Editing a nanobody against ribosomal RNA large subunit methyltransferase H

The target is ribosomal RNA large subunit methyltransferase H from an Actinomycetes bacterium.

Target sequence: MRILLVAVGKVRPPYADDVDHYAKHLRPRATVEQVEVKDAAAAIARIPSGATVVQMDPTGVQMDSPTFAKFISDRQMEGKTVCFLIGGPNGIDYPAAQHKISFGVMTLPHQLARVVLLEQLLRAHAILAGEPYHR

Starting nanobody, numbered sequentially along the chain: QVQLQESGGGLVQPGGSLRLSCAASGSIISGYIVGWYRQAPGKQREPVAISYNEGRAVYAEPVKGRFTISRDNAQNKVYLQMNSLKPEDTAVYYCWLRSRETNRESWGQGTQVTVSS

Predicted structure:
């Protein structure tokens, strides 16, 4: 499964350590690329042609971890690149996103939202493999 | 398949204006996200302006306030009005569409814009 994470803005310490941690552990399980861009136009430009686009958005569908694992499994069966869009401090709006997913009702800083997405991707792959996950 | 043809490029002095046009055939542009990209010599192709629909657009920071993207659905055309042109705007400008349903892209062949005294 090929995953592209397009984030508006950079992660900095302390968040950069957590981003690196989860990306490292994801590497054996999925091809995950991360791209940092400076604005919404640049984010849209980095969406691969024909990719399934998932916008991370507080108004999106709320999922628990087993539901997110099923979502990932369904995307694996489609054989397309999955592109996650993460907005900066001002958010991002991409009306052609195929899916909108929420981390929950609370607003997260964009750097923490990026860490949470990577953690949940790792957890989803562990669930799908039937492996224990202890965070 | 959508085919795209740009026109309206050329040589212009700093501070001048140009209007680029993109004619689409093979499909109706109202079902697409449309935009303009540019590529300067030795640089990667970069977005300039992207229109989601009538009245909703995003612009790259270097062109905000100077460039305006617009659509003409009756003529099946996309435009880029470029004002207050600078030498840094010198590039090949590409018309671009993206399907709202599949995210598949289509590109034009490009039109040269040169801003020089």
């Amino acid at each position: 499964m090929r995953i592209l994470l397009v984030a508006v803005g950079k992660v900095r310490p302390p968040y950069a350590d957590d981003v690196d941690h989860y990306a490292k552990h994801l590497r054996p399980r999925a091809t995950v690329e991360q791209v940092e861009v400076k604005d919404a136009a640049a984010a849209i430009a980095r969406i691969p042609s024909g990719a399934t686009v998932v916008q991370m958005d507080p108004t999106g569908v709320q999922m628990d971890s087993p539901t997110f694992a099923k979502f990932i499994s369904d995307r694996q069966m489609e054989g397309k690149t999955v592109c996650f869009l993460i907005g900066g401090p001002n958010g991002i709006d991409y009306p052609a996103a195929q899916h909108k997913i929420s981390f929950g009702v609370m607003t997260l800083p964009h750097q923490l939202a990026r860490v949470v997405l990577l953690e949940q991707l790792l957890r989803a792959h562990a669930i799908l493999a039937g492996e224990p996950y202890h965070r | 398949q959508v085919q795209l043809q740009e026109s309206g490029g050329g040589l212009v002095q700093p501070g001048g204006s140009l209007r680029l046009s993109c004619a689409a055939s093979g499909s109706i542009i109202s079902g697409y996200i449309v935009g303009w990209y540019r590529q300067a010599p030795g640089k990667q192709r970069e977005p300039v302006a992207i229109s989601y629909n009538e009245g909703r657009a995003v612009y790259a920071e270097p062109v905000k306030g100077r460039f305006t993207i617009s659509r003409d659905n009756a003529q099946n055309k996309v435009y880029l009005q470029m004002n207050s042109l600078k030498p840094e705007d010198t590039a090949v400008y590409y018309c671009w569409l993206r399907s709202r349903e599949t995210n598949r892209e289509s590109w034009g062949q490009g039109t040269q814009v040169t801003v020089s005294s």

Every structure and binding outcome here is a computed prediction, and none comes from an experiment.

The first mutant has threonine in place of Ile33, in the binder's CDR1. It comes out far behind the starting design in the prediction. Ile33 rests against the target's Tyr94, whereas with threonine the complex can no longer be placed reliably. Threonine keeps the branched shape but is smaller and more polar, which suggests that this aromatic neighbor needs a hydrophobic partner. The starting design remains the incumbent, the best so far and the basis for further edits.

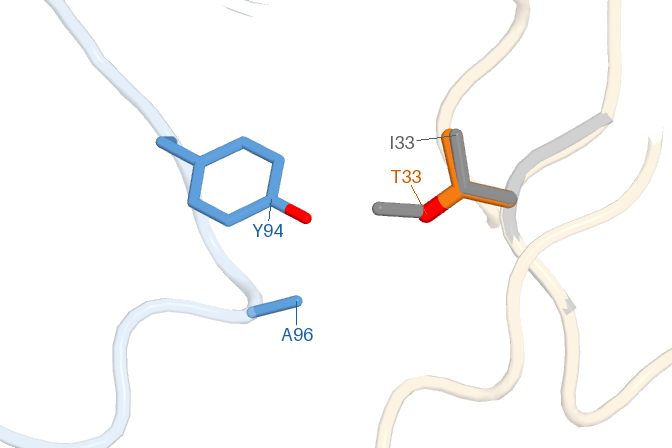
Threonine in place of Ile33, overlaid on the starting pose near target Tyr94 and Ala96, with the old side chain gray, the new one orange and target residues blue. The close-ups each come from a single predicted structure, whose polar contacts are dashed; the text goes by what most predictions agree on, which may be fewer bonds.

With aspartate in place of Glu105 in CDR3, the next mutant comes out ahead in the prediction. Either residue lies against the target's Ser49 and hydrogen-bonds to it through the binder's backbone. The difference appears nearby, where the binder's Asn103 gains a hydrogen bond to the backbone of target Ala96. The shorter side chain may let the loop settle more closely while keeping its charge. This mutant becomes the incumbent.

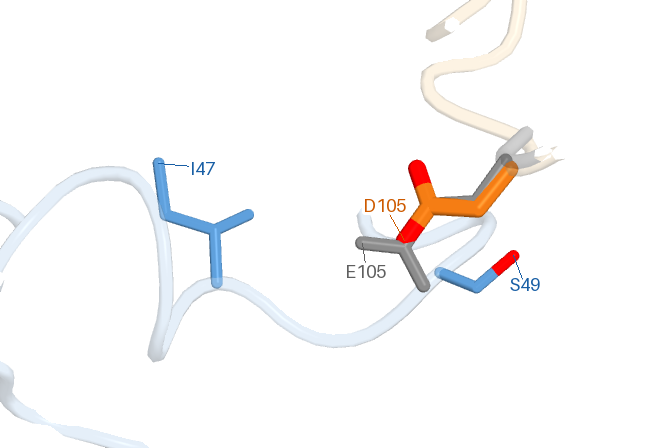
Aspartate in place of Glu105, with target Ile47 and Ser49.

Phenylalanine in place of Arg56, in CDR2, puts the prediction behind the incumbent. The arginine forms a salt bridge with the target's Asp93, while the phenylalanine finds no lasting partner. An uncharged ring cannot replace that attraction to a carboxylate, which probably accounts for the loss. Arg56 stays.

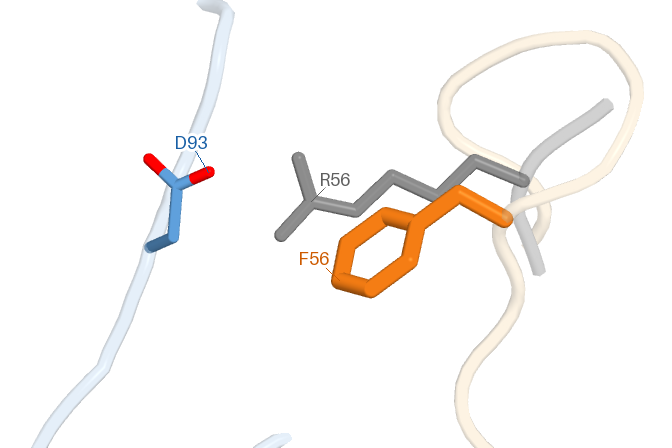
Phenylalanine in place of Arg56, with target Asp93.

Another CDR2 mutant has leucine in place of Tyr52, and it comes out far ahead in the prediction. The tyrosine touches target Ile44 and Pro95 and hydrogen-bonds to the backbone of Asp93. Leucine keeps only the Pro95 contact. Elsewhere in the binder, Ile33 now reaches Pro95 too, and Asn103 loses some packing against target Tyr94. One reading is that removing the bulky ring lets aliphatic side chains close around the proline, a fit worth more than the lost hydrogen bond. Leu52 joins Asp105 in the new incumbent.

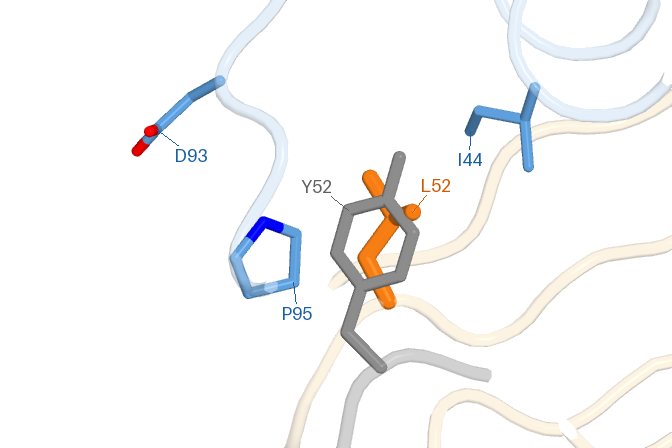
Leucine in place of Tyr52, with target Ile44, Asp93 and Pro95.

Phenylalanine in place of Ile33, leucine in place of Asn103 and phenylalanine in place of Arg104 together come out far behind in the prediction. No dependable binding arrangement emerges. In the incumbent, Ile33 covers target Tyr94 and Pro95, and Arg104 only grazes Ser49 and Gly50. Asn103 meets Gly50 backbone to backbone and hydrogen-bonds to Tyr94, Gln98 and the backbones of Ala51 and Ala96. Leucine has no amide for such bonds, and a ring at 33 may be too large, but the blame cannot be divided. The edits are dropped.

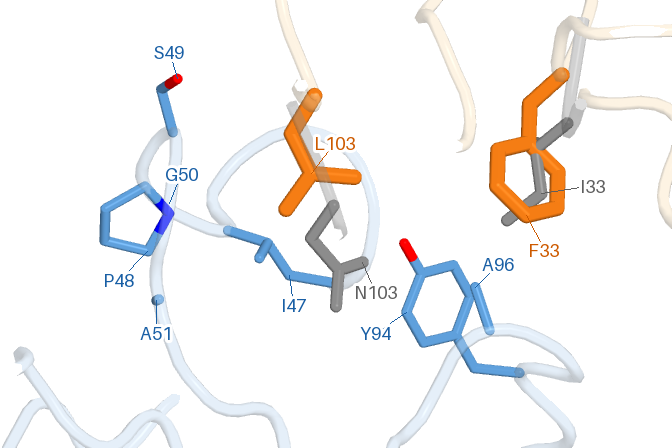
Leucine in place of Asn103 and phenylalanine in place of Ile33, with the target's Ile47 to Ala51 stretch, Tyr94 and Ala96.

Valine in place of Gly55, in CDR2, leaves the prediction about level. Neither residue stays in touch with the target, so the added hydrophobic group seems to have nothing to bury itself against. The incumbent keeps its glycine.

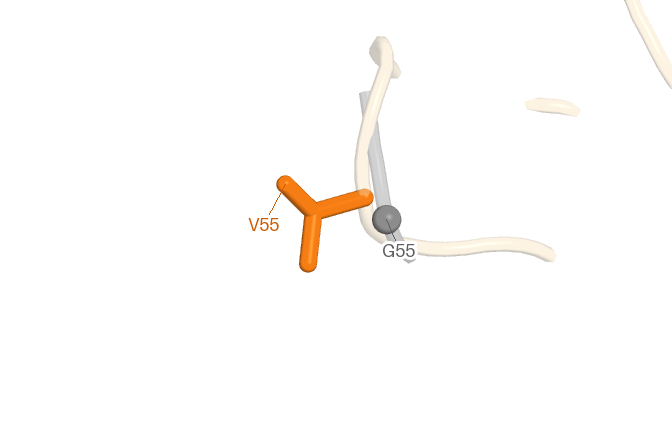
Valine in place of Gly55, with no target residue near enough to draw.

The next mutant combines lysine in place of Arg56, lysine in place of Tyr59 and leucine in place of Arg100. It comes out ahead in the prediction. By now Arg56 only brushes the target's Asp93, and lysine does likewise. Tyr59 skims target Ala41, and Lys59 skims both Ala41 and Asp39. The clearest change is in CDR3, where Arg100 makes glancing contact with target Ala96 and Gln98 but Leu100 settles against Pro95 and Ala96. Covering that nonpolar patch is a plausible source of the gain, though no mutant isolates it. All three edits enter the incumbent.

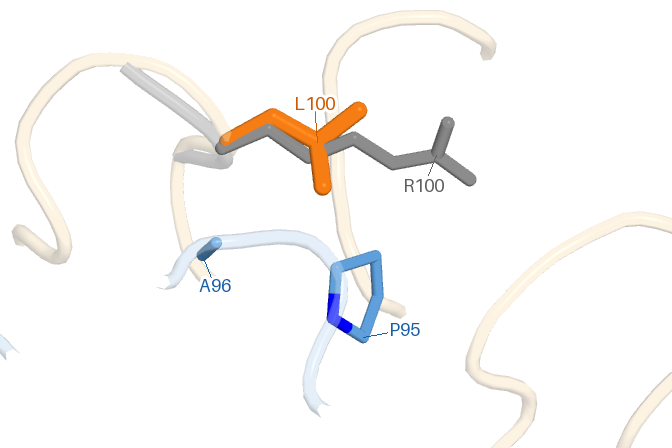
Leucine in place of Arg100, with target Pro95 and Ala96.

With phenylalanine in place of Val58, valine in place of Arg98 and valine in place of Leu100, the prediction falls far behind. The mutant has no trustworthy position on the target. Val58 normally sits against the target helix at Ala40 and Ala41, and Leu100 against Pro95 and Ala96. The binder's Arg98 lies along target Ile47 and hydrogen-bonds to Tyr94 and the backbones of Ile44 and Ile47. A valine side chain cannot supply those bonds, although crowding at 58 or shorter reach at 100 could also contribute. The incumbent stands.

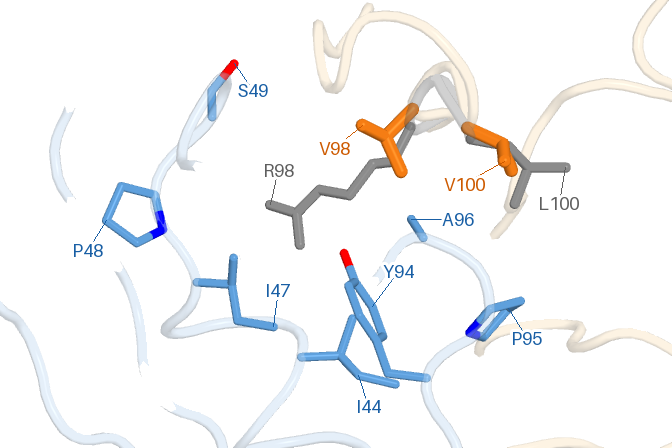
Valine in place of Arg98 and of Leu100, overlaid on the incumbent's pose with target Ile44, Ile47 and Tyr94 to Ala96.

A mutant with aspartate in place of Ile33 comes out far behind in the prediction. Isoleucine fits against target Tyr94 and Pro95, whereas aspartate merely grazes Tyr94 and Ala96. Its binder neighbors are disturbed too: Leu52 shifts from Pro95 to Tyr94, and Leu100 loses Pro95 and Ala96. Charged groups are costly to bury, and this one appears to break up a hydrophobic cluster. As with threonine, polarity seems unwelcome here, and Ile33 is kept.

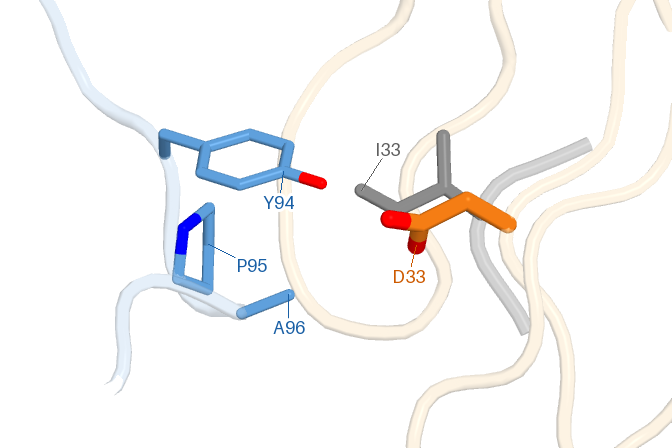
Aspartate in place of Ile33, with target Tyr94, Pro95 and Ala96.

Tyrosine in place of Arg98, arginine in place of Ser99 and glutamine in place of Leu100 send the prediction far behind. The nanobody now docks differently. Tyr98 lies against target Phe103, Leu108 and Val116 and hydrogen-bonds to the Phe103 backbone, while Gln100 bonds with target Ser65, Glu119 and Gln120. Arg99 holds no contact, where serine had brushed Ala96. These new interactions evidently do not make up for leaving the site around target Ile47 and Pro95, and none of the edits is retained.

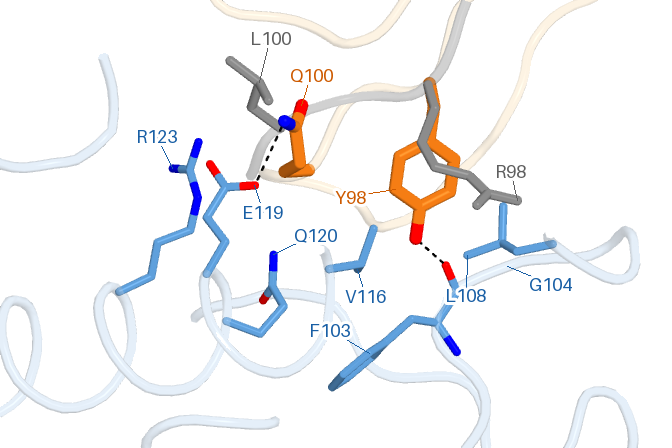
Tyrosine in place of Arg98 and glutamine in place of Leu100, with the incumbent overlaid on the mutant's pose near target Phe103, Leu108, Val116, Glu119 and Gln120.

Isoleucine in place of Arg98, with nothing else changed, comes out far behind in the prediction. The placement of the binder becomes uncertain, and this time the effect belongs to a single position. Isoleucine offers hydrocarbon surface but cannot donate arginine's hydrogen bonds to target Ile44, Ile47 and Tyr94. Nonpolar contact alone is apparently insufficient, so the arginine stays.

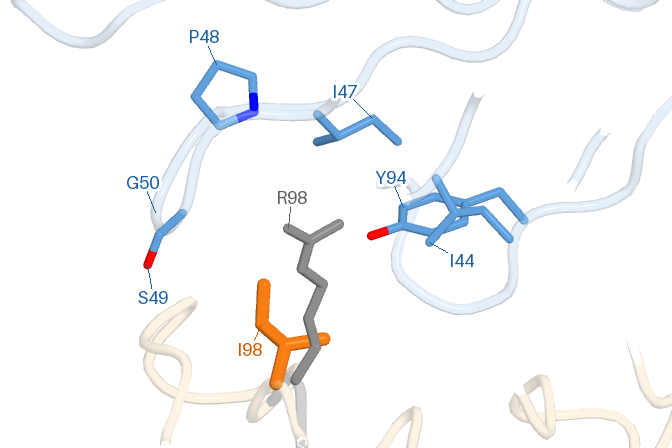
Isoleucine in place of Arg98, overlaid on the incumbent's pose with target Ile44, Ile47 to Gly50 and Tyr94.

The next mutant carries serine in place of Ile50, lysine in place of Arg98 and isoleucine in place of Leu100, and it comes out behind in the prediction. Ser50, in CDR2, gives up the contact with target Ile44, and Ile100 keeps Ala96 but lets go of Pro95. Of the arginine's interactions, Lys98 preserves only the hydrogen bond to the target's Ile47 backbone. Each edit thins the interface, so any could contribute, and the incumbent is unchanged.

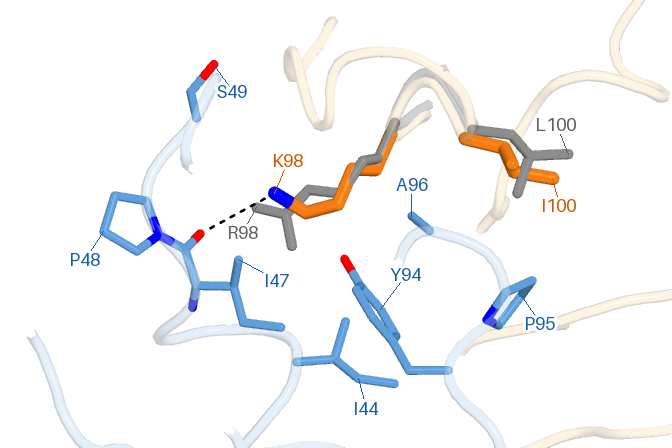
Lysine in place of Arg98 and isoleucine in place of Leu100, with target Ile44, Ile47 and Tyr94 to Ala96.

Serine in place of Arg98 leaves the mutant far behind in the prediction. Once more the complex cannot be modelled with confidence. Serine can form hydrogen bonds, but it is uncharged and probably too short to reach the backbone oxygens of target Ile44 and Ile47. Taken with the isoleucine result, this suggests that the position needs both length and a hydrogen-bond donor. Arg98 is retained.

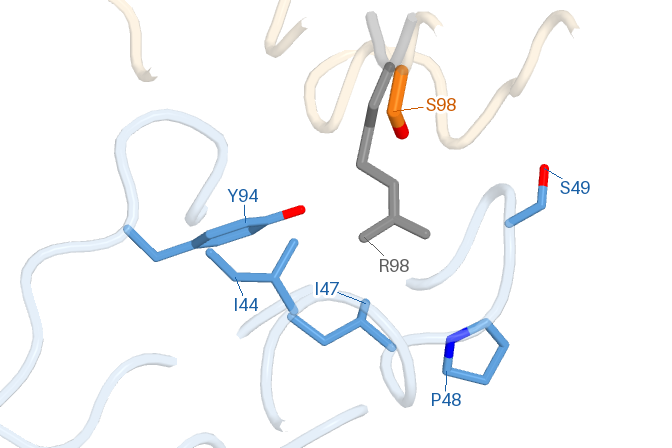
Serine in place of Arg98, overlaid on the incumbent's pose with target Ile44, Ile47 to Ser49 and Tyr94.

Histidine in place of Glu101, in CDR3, comes out roughly even in the prediction. Both side chains make only fleeting contact with the target's Gln98, so removing the negative charge seems to matter little at this edge of the interface. The edit is not carried forward.

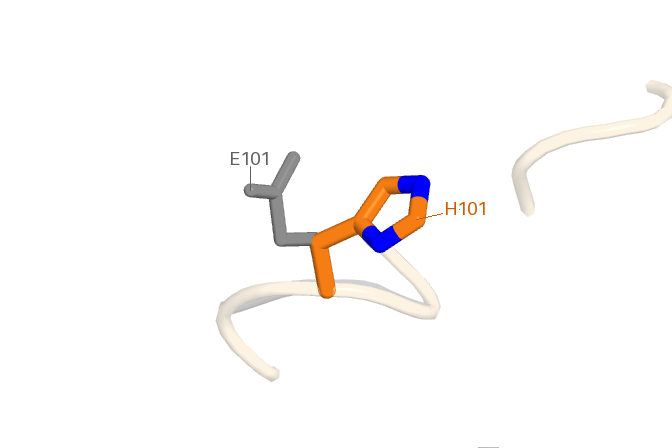
Histidine in place of Glu101, with no target residue close enough to show.

With isoleucine in place of Val58, in CDR2, the prediction is essentially unchanged. Isoleucine rests on target Ala40 and Ala41 just as valine does. The helix surface appears to tolerate the extra carbon without rewarding it, and the incumbent keeps Val58.

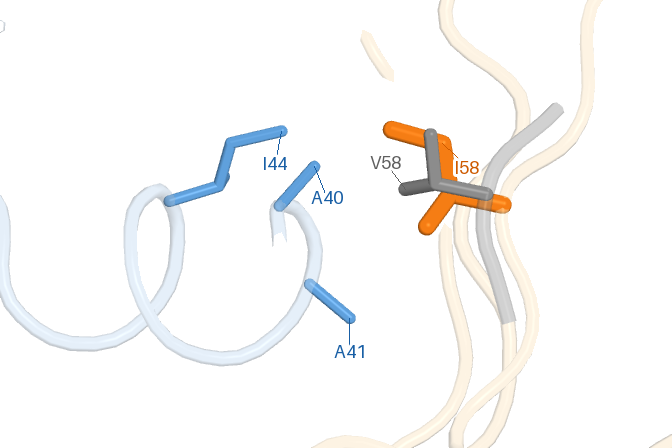
Isoleucine in place of Val58, with target Ala40, Ala41 and Ile44.

Serine in place of Lys56, lysine in place of Arg98 and serine in place of Asn103 come out behind in the prediction. Ser56 loses a faint contact with target Asp93. Lys98 still lies along target Ile47 and bonds to its backbone, but misses Ile44 and Tyr94. Ser103 holds on to target Gly50 and Gln98 while losing the bonds to Ala51, Tyr94 and Ala96. Lysine and serine look like partial substitutes, preserving the site with a sparser hydrogen-bond network. The edits are set aside.

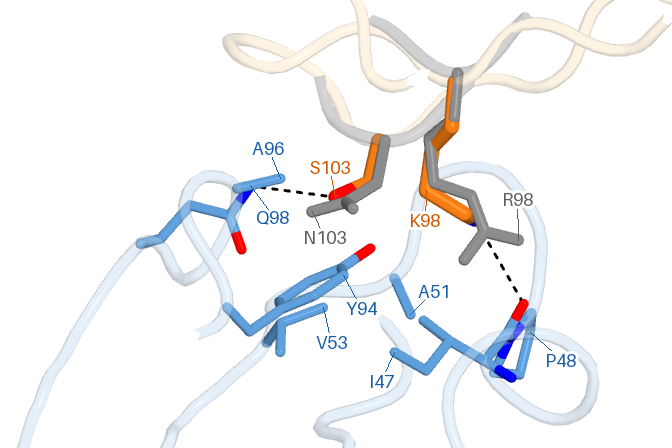
Serine in place of Asn103 and lysine in place of Arg98, with target Ile47, Ala51, Tyr94, Ala96 and Gln98.

A CDR3 mutant with leucine in place of Ser99, methionine in place of Asn103 and leucine in place of Asp105 comes out far behind in the prediction. It yields no reliable docking. Ser99 only brushes target Ala96 in the incumbent, but Asn103 and Asp105 hold the target loop at Ser49 to Ala51. Losing the asparagine's amide is a likely cause, although three new hydrophobic side chains could also reshape CDR3. The incumbent stays.

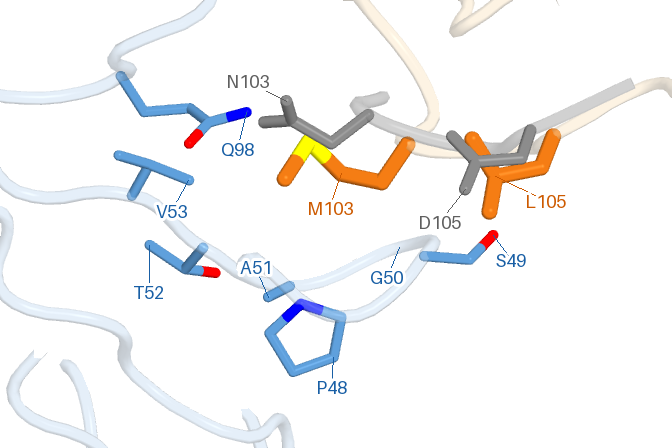
Methionine in place of Asn103 and leucine in place of Asp105, overlaid on the incumbent's pose with target Pro48 to Val53 and Gln98.

Isoleucine in place of Ser99, serine in place of Glu101 and threonine in place of Asn103 put the mutant far behind in the prediction. Ile99 and Ser101 lose their predecessors' light contacts, and Thr103 merely skims the target's Ile47 to Ala51 stretch, Tyr94 and Gln98. The damage spreads, as the binder's Arg98 releases target Ile47 and Ile33 releases Pro95. The binder's Ile50 gains contact with target Ala41, and Glu61 a backbone hydrogen bond to Asp39, apparently without compensating. Branched threonine may fit poorly here, but its effect is not isolated. These edits are also dropped.

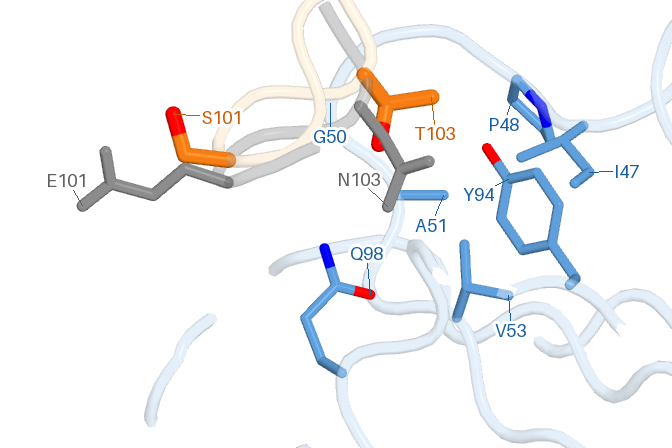
Threonine in place of Asn103 and serine in place of Glu101, with target Ile47, Gly50, Ala51, Tyr94 and Gln98.

The best design overall is therefore the incumbent carrying Leu52, Lys56, Lys59, Leu100 and Asp105. It comes out far ahead of the starting nanobody in the prediction, with a confidently modelled interface.

Final sequence: QVQLQESGGGLVQPGGSLRLSCAASGSIISGYIVGWYRQAPGKQREPVAISLNEGKAVKAEPVKGRFTISRDNAQNKVYLQMNSLKPEDTAVYYCWLRSLETNRDSWGQGTQVTVSS

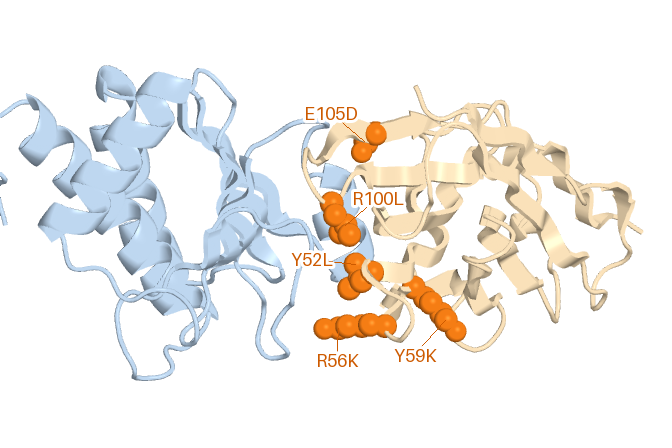
The whole final complex, with the target pale blue, the binder pale orange and the side chains that differ from the start as orange spheres.

Against this target, the predictions favor aliphatic side chains around its Tyr94, Pro95 and Ala96, supplied by the binder's Ile33, Leu52 and Leu100. Leucine does much better than tyrosine at 52, while its advantage at 100 is seen only alongside other edits. The target helix from Ala40 to Ala45 is covered by the binder's Ile50, by Val58 or an equivalent isoleucine, and by the untested framework residues Tyr37 and Pro47.

The predictions also favor well-placed hydrogen bonds from CDR3. Binder position 98 calls for arginine, which reaches the target's Tyr94 and the backbones of Ile44 and Ile47. Asparagine appears best at 103, linking target Gly50 and Ala51 to Tyr94, Ala96 and Gln98, although it is never changed alone. Aspartate is preferred to glutamate at 105, beside target Ser49, and a positive residue seems suitable at 56, near target Asp93. The substitutions tried at 55 and 101 make little difference. What the predictions disfavor most is a polar or charged residue at 33, a short or nonpolar one at 98, and combined edits that strip away the hydrogen bonds of Asn103.